# Nanobody variants against flavoredoxin

The target is flavoredoxin: MPAKKTTETQTQAHSIDVQTETCAPEKTTGPDDFKSLGISTNAHVTPVWVIGTYDKAGRADAMTAAWAGVANSAPASIFVAIRPGRYTYENIMERREFTVCIPSEEYAKHADYLGIESGRETDKFAAAGLTPVRAGKTNAPYVKEFPMYLACKLKDRMNLGSHFVIIGEIMDVCVQEKMLDADGKVDLEKMKPLVYAPDSMKYFGVGDEIGRAFNIGKEFKKQKSDD

The starting nanobody, numbered sequentially along its chain: EVQLVESGGGLVQPGGSLRLSCAASGFTFKRSDFSWVRQAPGKGLEWIGRIFVRDILSYNPSLKSLVTISRDNSKNTLYLQMNSLRAEDTATYYCAKDEIDDSEFFFFLPPEYYWGQGTTVTVSS

Modelled complex:
Amino acid sequence: MPAKKTTETQTQAHSIDVQTETCAPEKTTGPDDFKSLGISTNAHVTPVWVIGTYDKAGRADAMTAAWAGVANSAPASIFVAIRPGRYTYENIMERREFTVCIPSEEYAKHADYLGIESGRETDKFAAAGLTPVRAGKTNAPYVKEFPMYLACKLKDRMNLGSHFVIIGEIMDVCVQEKMLDADGKVDLEKMKPLVYAPDSMKYFGVGDEIGRAFNIGKEFKKQKSDD
Amino acid sequence: EVQLVESGGGLVQPGGSLRLSCAASGFTFKRSDFSWVRQAPGKGLEWIGRIFVRDILSYNPSLKSLVTISRDNSKNTLYLQMNSLRAEDTATYYCAKDEIDDSEFFFFLPPEYYWGQGTTVTVSS
């Protein structure tokens, strides 16, 4: 008997489906009304990060992850949710050091490729025409062609079920000099990083600058009344 | 064709033990992740635990002390050992195979599963 395929989220829906009815009264709908899309991981948007590792034999690997972000300020830390038992997971557990590399838009195809093929039996750097370089603060490779990387050490991991969350302490943040503005700040118009839209499964670049954080919202602050 | 066939269910007294098996075919067993899941009568699905490639385990915390998941790659068979069974453990037990093997696909997709037909366990005096 052939097995039937469902997602974990759809599996939850299937168990409830036997008893589901719309229990809400009829509602008016308009363009500003909310529609439920159900339970999913479609938290728009995510970064597109590439995790660099060496395996036990010193061979370089790179793997794309999108369920990732900054986790802590002191110590400076990131998180990455990955599936356990994969090549990248094993490399992190063995070496306890890795990089987070941040591709520019022109490398979208490369970042996509790095997330769909295992590096266990394939040299993905060679296949994608990318250059691994040993990081200065950790024993892990970064991607020379990508504008930015974080050098990380494994701090912790959390078993959530289908994925483990890896916590990495940031040991250094490195960026290509050409990506800096005159004030020495990272210039996103030069760097052009990627974001990922999980519902549509598409990559996007960042748009134009909107305004200065912690400043443009001050127009809503009210002055106290003088009496 | 992916096939998963659970067996080993039946009637057992409270406090007893039972080992369920899941015979698998149509794919590379050792490169796959598996789950055990159960459904009590009139209830939703309850995840018991997962065994990943390299035998990395993740258990439902509420069941961790009562169950052990293992596999035998030479027999393409997944196991669920259950101990100290109680009436509330009465359920249909399913094995499930993650669609994605240990190839590194996008980690930002929810897993999809192939399911067996289940084996029924009844815990009763």
């Amino acid at each position: 008997m052939p097995a039937k395929k469902t997602t974990e989220t759809q599996t939850q829906a299937h168990s409830i489906d036997v008893q589901t009815e719309t229990c809400a009264p009829e509602k008016t709908t308009g363009p500003d009304d909310f529609k439920s899309l159900g339970i999913s991981t479609n938290a728009h948007v995510t970064p597109v990060w590439v995790i660099g590792t060496y395996d036990k034999a010193g061979r370089a690997d790179a793997m794309t992850a999108a369920w990732a972000g900054v986790a802590n300020s002191a110590p400076a830390s990131i998180f990455v949710a990955i599936r356990p038992g994969r090549y990248t997971y094993e490399n992190i557990m063995e070496r306890r050091e890795f990089t987070v590399c941040i591709p520019s838009e022109e490398y979208a195809k490369h970042a996509d490729y790095l997330g769909i093929e295992s590096g266990r039996e394939t040299d993905k750097f060679a296949a994608a025409g990318l250059t691994p370089v040993r990081a200065g603060k950790t024993n892990a490779p970064y991607v020379k062609e990508f504008p930015m990387y974080l050098a990380c050490k494994l701090k912790d991991r959390m078993n959530l079920g289908s994925h483990f969350v890896i916590i990495g302490e940031i040991m250094d943040v490195c960026v290509q000099e050409k990506m800096l503005d005159a004030d020495g700040k990272v210039d996103l118009e030069k760097m052009k990083p990627l974001v990922y839209a999980p519902d549509s499964m598409k990559y996007f670049g960042v748009g134009d600058e909107i305004g200065r954080a912690f400043n443009i919202g001050k127009e809503f602050k009210k002055q106290k009344s003088d009496d | 064709e992916v096939q998963l066939v659970e067996s080993g269910g039946g009637l057992v007294q409270p406090g007893g033990s039972l080992r369920l098996s899941c015979a698998a075919s149509g794919f590379t067993f050792k490169r796959s992740d598996f789950s055990w899941v159960r459904q009590a009568p009139g209830k939703g699905l309850e995840w018991i635990g997962r065994i990943f490639v390299r035998d990395i385990l993740s258990y439902n915390p509420s069941l961790k002390s009562l169950v052990t998941i293992s596999r035998d790659n030479s027999k393409n068979t997944l196991y669920l050992q259950m101990n100290s069974l109680r009436a509330e453990d009465t359920a249909t037990y399913y094995c499930a195979k993650d669609e994605i093997d240990d190839s590194e696909f996008f980690f930002f997709l929810p897993p999809e599963y192939y399911w067996g037909q289940g084996t029924t366990v009844t815990v009763s005096s």

All structures and outcomes here are computed predictions about the interface, and none has been measured in an experiment.

## 1. Tyr114→Phe

Tyr114, in the binder's CDR3, rests against the target's Ala3 and Lys5. What happens when phenylalanine replaces it?

The variant scores level with the starting design, which remains the reference. Phe114 keeps the contact with Ala3 and loses the one with Lys5, suggesting that the hydroxyl contributes little.

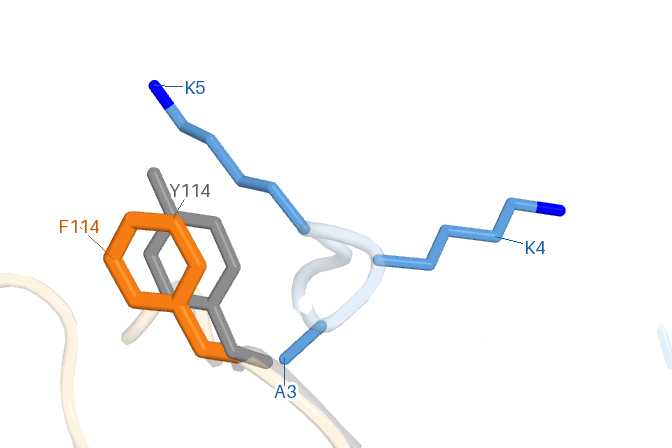
Tyr114→Phe, with the old side chain in gray, the new one in orange, and the target's Ala3, Lys4 and Lys5 in blue. Dashes in these pictures mark polar contacts in a single prediction; the text follows the consensus of the predictions, so the two can differ.

## 2. Phe52→Ser

The ring of Phe52 in CDR2 lies against the target's Pro84 and Ser162. How does a small, polar serine compare?

The predicted effect is strongly negative, and the binder cannot be placed reliably on the target. Serine probably offers too little nonpolar surface to cover the proline as the aromatic ring does.

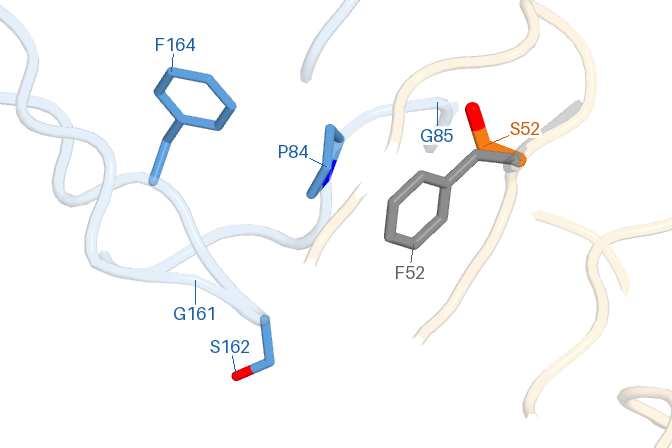
Phe52→Ser beside the target's Pro84, Ser162 and Phe164.

## 3. Glu104→Ile and Tyr114→Asn

In CDR3, Glu104 grazes the target's Arg86 and Ile116, while Tyr114 meets its Ala3 and Lys5. What follows from making the first hydrophobic and the second a small amide?

This variant scores below the reference. The binder adopts a different pose, in which neither new residue holds a consistent contact. Since phenylalanine is tolerated at 114, losing the ring may matter, but the two changes are not separated.

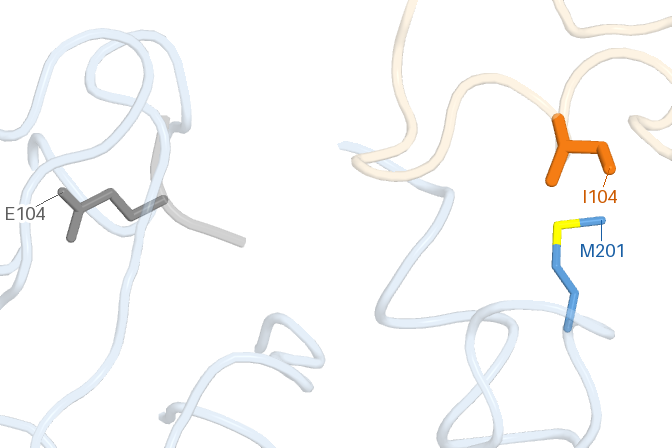
Glu104→Ile with the target's Met201, the old binder overlaid on the new pose.

## 4. Ser58→Arg and Pro111→Tyr

Ser58 in CDR2 hydrogen-bonds to the target's Asn159. Pro111 in CDR3 touches the target's Ser162 and pairs backbone to backbone with its Glu8. What do larger side chains do at these sites?

Together they score far below the reference, and no dependable pose emerges. Either might crowd the interface, and replacing proline could also loosen the loop.

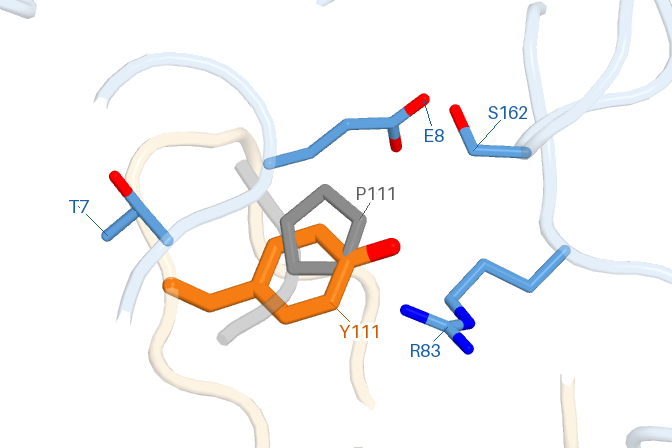
Pro111→Tyr overlaid on the earlier pose, near the target's Thr7, Glu8, Arg83 and Ser162.

## 5. Glu104→Gln

The binder's Glu104 makes only glancing contact with the target's Arg86 and Ile116. What is the effect of removing its charge while keeping its shape?

The predicted effect is neutral, and the change is not kept. Gln104 brushes the same residues, so the charge appears dispensable.

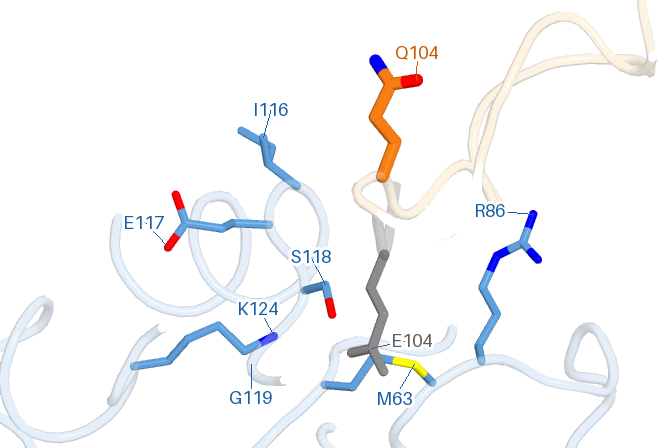
Glu104→Gln near the target's Arg86, Ile116 and Ser118.

## 6. Ile56→Leu and Asp98→Asn

Ile56 in CDR2 nestles among the target's Pro84, Tyr89 and Phe164, and Asp98 in CDR3 forms a salt bridge with the target's Arg83. How does the binder respond when both keep their size but one changes branching and the other loses its charge?

It scores far below the reference and has no reliable placement. Asparagine cannot form the salt bridge, and leucine may fit the hydrophobic patch differently. Either or both could be responsible.

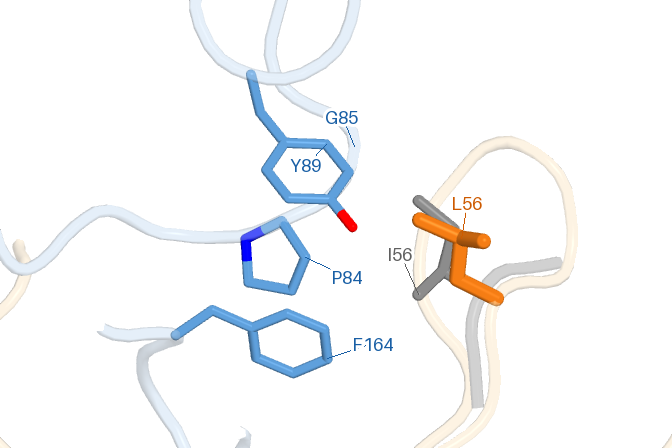
Ile56→Leu overlaid on the earlier pose, with the target's Pro84, Tyr89 and Phe164.

## 7. Glu99→Val and Ser103→Thr

In CDR3, Glu99 lies along the target's Lys5 and forms a salt bridge with it, while Ser103 just reaches the target's Ser118. What comes of putting β-branched residues at both positions?

The predicted effect is positive, and this variant becomes the reference. Val99 still touches Lys5, without the salt bridge, and Thr103 skims the target's Ile116, Glu117 and Ser118. The pose shifts, costing the binder's Ile100 its backbone hydrogen bond to target Arg86 and the binder's Asp102 its salt bridge to target Arg120.

These contacts do not explain the gain. Branching may favor a suitable loop shape, though neither change can be credited alone.

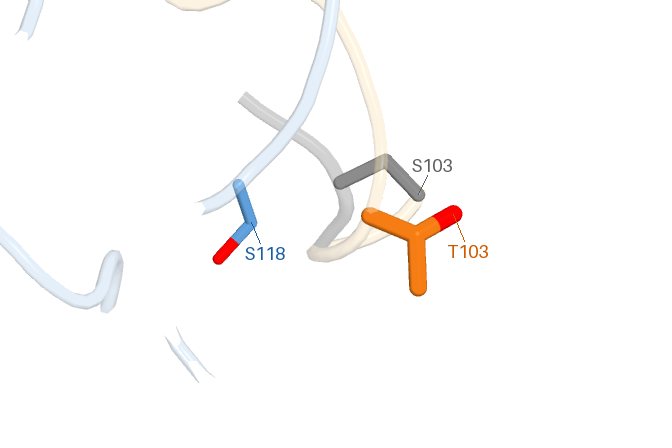
Ser103→Thr beside the target's Ser118.

## 8. Gly26→Ala

Gly26 in CDR1 has no lasting contact with the target. Does adding a methyl group make a difference?

The variant scores on a par with the reference and is set aside. Ala26 also stays off the target, which probably explains the tolerance. The pose shifts and gains contacts elsewhere, including a salt bridge from the binder's Arg50 to the target's Glu8, without net benefit.

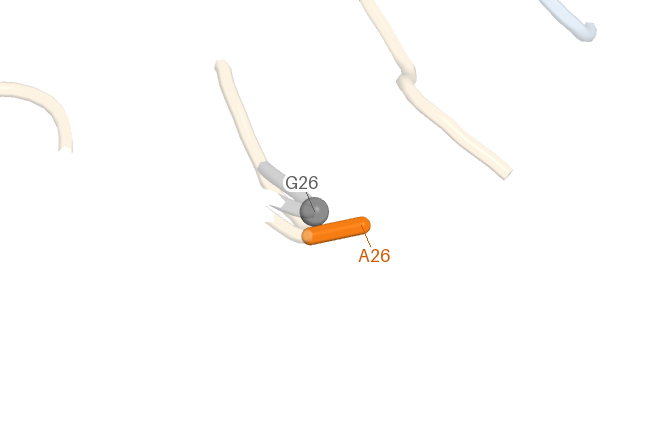
Gly26→Ala, with no target residue close enough to draw.

## 9. Val53→Tyr and Asp101→Tyr

Val53 in CDR2 sits against the target's Gly85, and Asp101 in CDR3 lightly touches the target's Arg86. How does tyrosine fare in both places?

The pair has a large negative predicted effect, leaving the binder's position uncertain. A residue facing glycine lies close to the target's backbone, so there may be no room for a ring at 53. Removing an acid near Arg86 could also contribute.

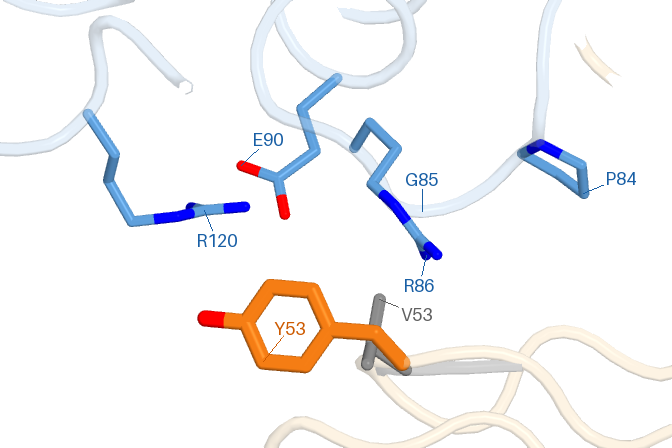
Val53→Tyr overlaid on the earlier pose, near the target's Pro84, Gly85 and Arg86.

## 10. Phe106→Tyr

In the reference, Phe106 of CDR3 only brushes the target's Arg83, Arg86, Gly115 and His163. What does a hydroxyl on its ring do?

The variant scores about the same, so the reference stands. In a shifted pose, Tyr106 settles against the target's Ile116, and the binder's Phe108 reaches the target's Ala66. Either ring seems acceptable at 106.

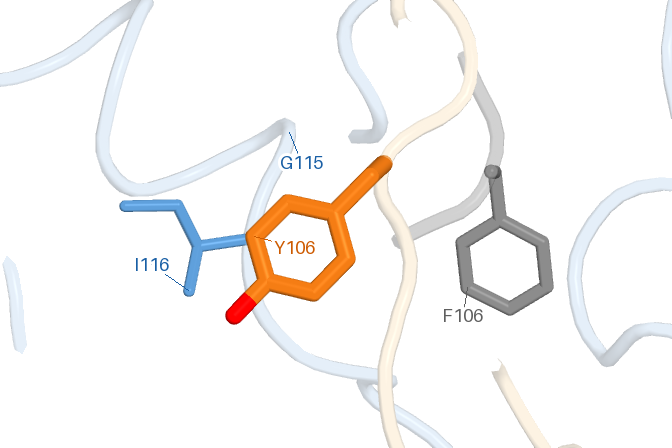
Phe106→Tyr with the target's Gly115 and Ile116, the old binder overlaid on the new pose.

## 11. Asp102→Gln

Asp102 in CDR3 leans on the target's Arg86. How does a longer, uncharged side chain compare?

Glutamine scores below the reference. It makes only slight contact with Arg86, and the pose shifts. Although some contacts form elsewhere, the binder's Arg31 loses its salt bridge to target Glu121, and the binder's Phe105 loses its backbone hydrogen bond to target Ile116. A short acid probably suits the positive surroundings of Arg86 even without a salt bridge.

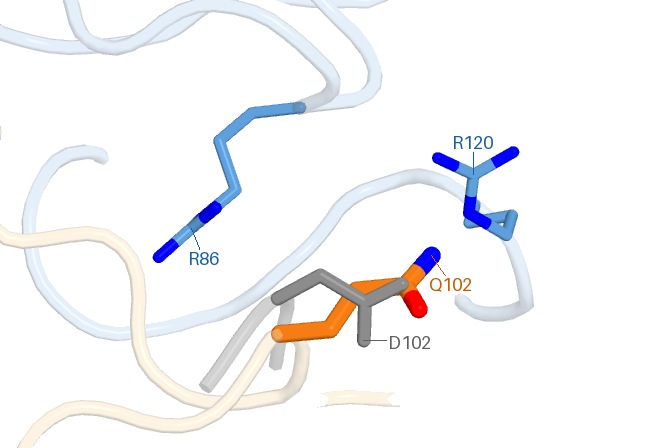
Asp102→Gln near the target's Arg86 and Arg120.

## 12. Phe105→Asp

Phe105 in CDR3 rests on the target's Ile116, and their backbones share a hydrogen bond. What happens when a small acid takes the place of the ring?

The variant scores above the reference and replaces it. Asp105 keeps the backbone bond, touches the target's Met63 and Ser118, forms a salt bridge with its Lys124 and makes a backbone hydrogen bond to its Arg83. As the pose shifts, the backbone of the binder's Glu104 bonds to target Arg86, and the binder's Phe107 trades target Thr64, Ala66 and Gly115 for Met63 and Ile82.

The likely reason is that the acid pairs with a lysine the ring cannot engage in this way, helping to reseat the loop.

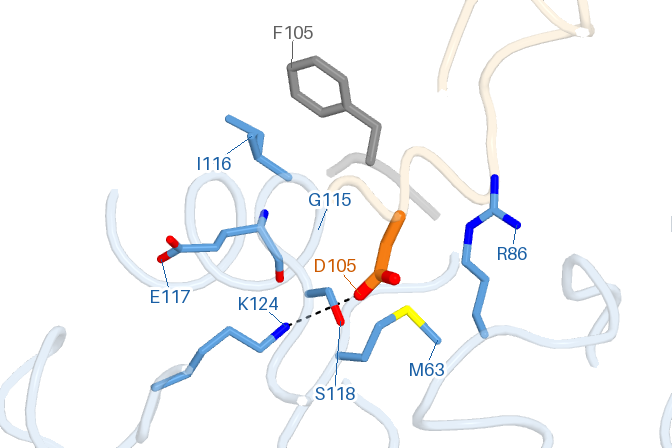
Phe105→Asp among the target's Met63, Ile116, Ser118 and Lys124.

## 13. Ser58→Asp and Phe108→Gly

The binder's Ser58 hydrogen-bonds to the target's Asn159, while Phe108 in CDR3 lies against the target's Thr64, Ala65, Ala66, Trp67 and Tyr196. What results from an acid at the first site and glycine at the second?

The predicted effect is strongly negative. Asp58 keeps the bond to Asn159, but Gly108 scarcely reaches Trp67 and Tyr196, and the pose shifts. Losing the ring's packing is the more obvious explanation, although a cost from the new charge cannot be excluded.

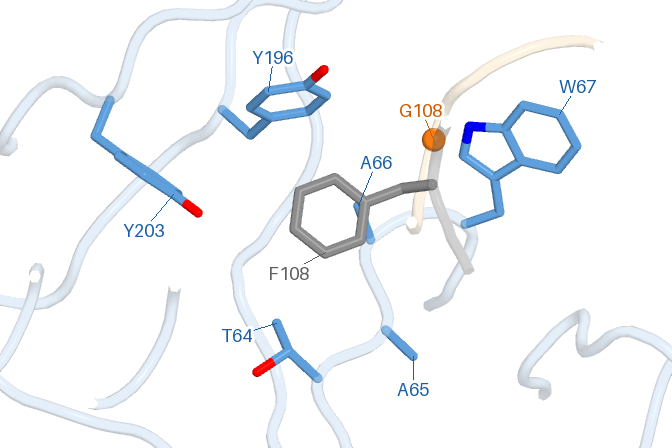
Phe108→Gly with the target's Thr64, Ala65, Ala66, Trp67 and Tyr196.

## 14. Phe108→Trp

The binder's Phe108 occupies the site formed by the target's Thr64 to Trp67 and Tyr196. How does a larger aromatic residue do there?

Tryptophan scores below the reference. It keeps most of the packing, exchanges the target's Ala65 for Gly115, and adds a hydrogen bond to Tyr196 and a backbone one to Trp67. The contacts alone do not account for the decline, but the larger ring may fit less comfortably.

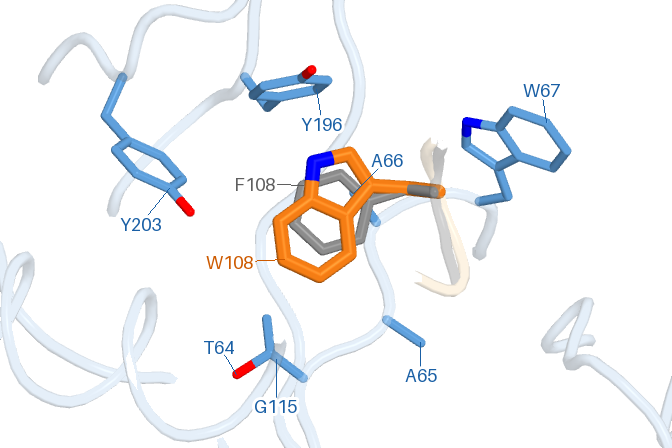
Phe108→Trp among the target's Ala65, Trp67, Gly115 and Tyr196.

## 15. Asp33→Asn

Asp33 in CDR1 forms a salt bridge with the target's Arg86. What is the effect of the corresponding amide?

This single change scores far below the reference. Asn33 hardly meets Arg86, and the backbones of the binder's Glu104 and Asp105 lose their bonds to target Arg86 and Arg83, respectively. New contacts, such as a salt bridge from the binder's Asp102 to target Arg120, do not compensate. Because size is nearly unchanged, the charge is probably what matters, perhaps by holding Arg86 in place for CDR3.

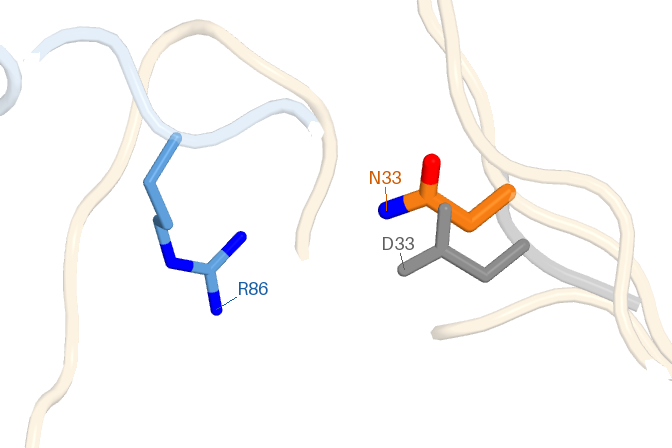
Asp33→Asn beside the target's Arg86.

## 16. Arg54→Tyr and Leu109→Glu

Arg54 in CDR2 forms a salt bridge with the target's Glu90 but lies near the like charge of its Arg120. Leu109 in CDR3 touches the target's Met201 and bonds through its backbone to target Arg83. How does the binder fare with one charge removed and another introduced?

The predicted effect is negative and large. Tyr54 contacts Glu90 and hydrogen-bonds to Arg120, but the salt bridge is gone. Glu109 stays against Met201 and bonds to the target's Tyr196, while losing the link to Arg83. The missing bridge, a charge beside nonpolar methionine, or both may outweigh the relief of repulsion.

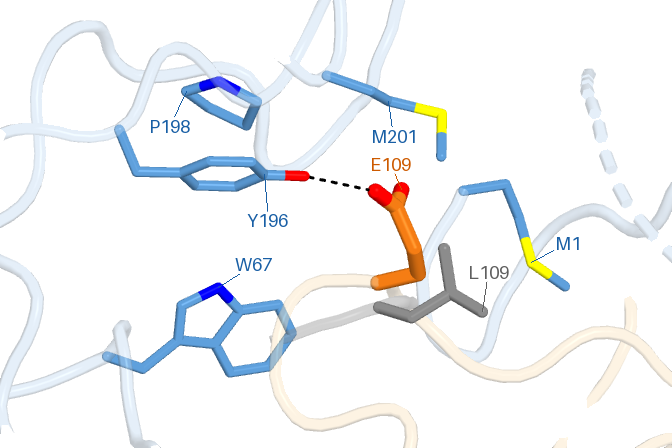
Leu109→Glu near the target's Trp67, Tyr196 and Met201.

## 17. Asp98→Ala and Phe108→Met

The binder's Asp98 pairs with the target's Arg83, and the binder's Phe108 covers the target's Thr64 to Trp67 and Tyr196. What do alanine and a flexible methionine do in their places?

The variant scores far below the reference. Ala98 has little contact with Arg83, which pairs with the binder's Asp33 instead. Met108 meets the target's Ala66, Tyr196 and Tyr203 but leaves Thr64, Ala65 and Trp67. Both losses plausibly matter, and their shares cannot be separated.

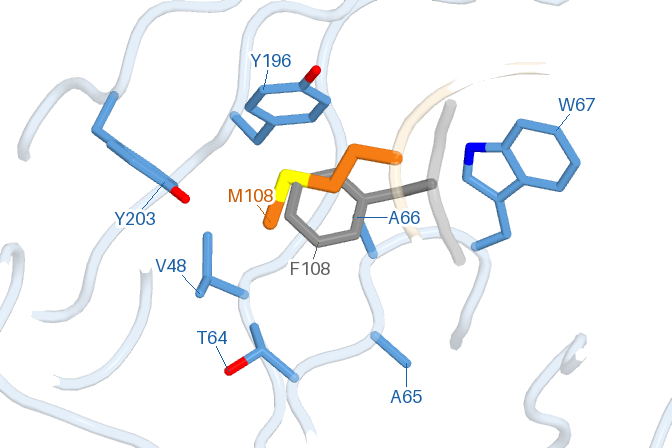
Phe108→Met with the target's Ala66, Trp67, Tyr196 and Tyr203.

## The best design and what the target wants

The best design is variant 12, which carries Glu99→Val, Ser103→Thr and Phe105→Asp. It scores far above the starting design, and its interface is predicted with moderate confidence.

Its sequence: EVQLVESGGGLVQPGGSLRLSCAASGFTFKRSDFSWVRQAPGKGLEWIGRIFVRDILSYNPSLKSLVTISRDNSKNTLYLQMNSLRAEDTATYYCAKDVIDDTEDFFFLPPEYYWGQGTTVTVSS

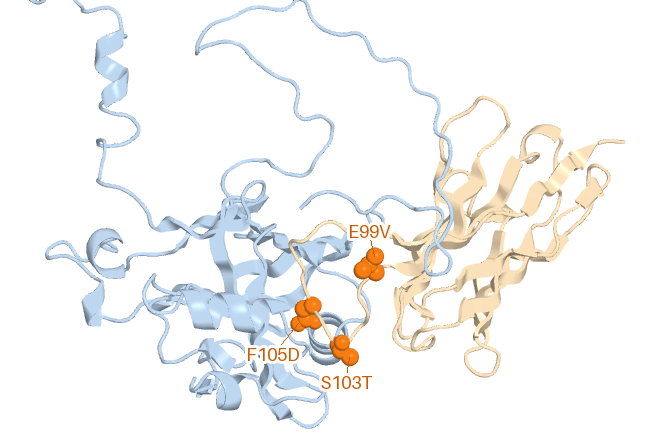
The final complex, with the target in pale blue, the binder in pale orange, and side chains that differ from the start as orange spheres.

The predictions favor short acids facing the target's basic residues. Single changes support the binder's Asp33 and Asp102 near target Arg86, and its Asp105 against target Lys124. The bridge from binder Asp98 to target Arg83 also looks valuable, though it is only ever changed alongside another residue. Placement seems to count for more than net charge, since neutralizing the binder's Glu104 makes little difference.

They also favor nonpolar side chains of the appropriate size. On the binder, this means phenylalanine at 52 against target Pro84, and phenylalanine at 108 against target Trp67 and Tyr196. The binder's Phe107 is well embedded but untested. Paired changes give weaker grounds for keeping its Val53, Arg54, Ile56, Ser58, Leu109 and Pro111, and for adopting Val99 with Thr103. Binder positions 106 and 114 accept either phenylalanine or tyrosine.

The predictions argue against neutralizing the aspartates near the target's arginines, shrinking the binder's Phe52, or making its Phe108 either larger or smaller. More tentatively, they disfavor bulky replacements for the compact binder residues at 53, 58, 101 and 111, and a charge at 109.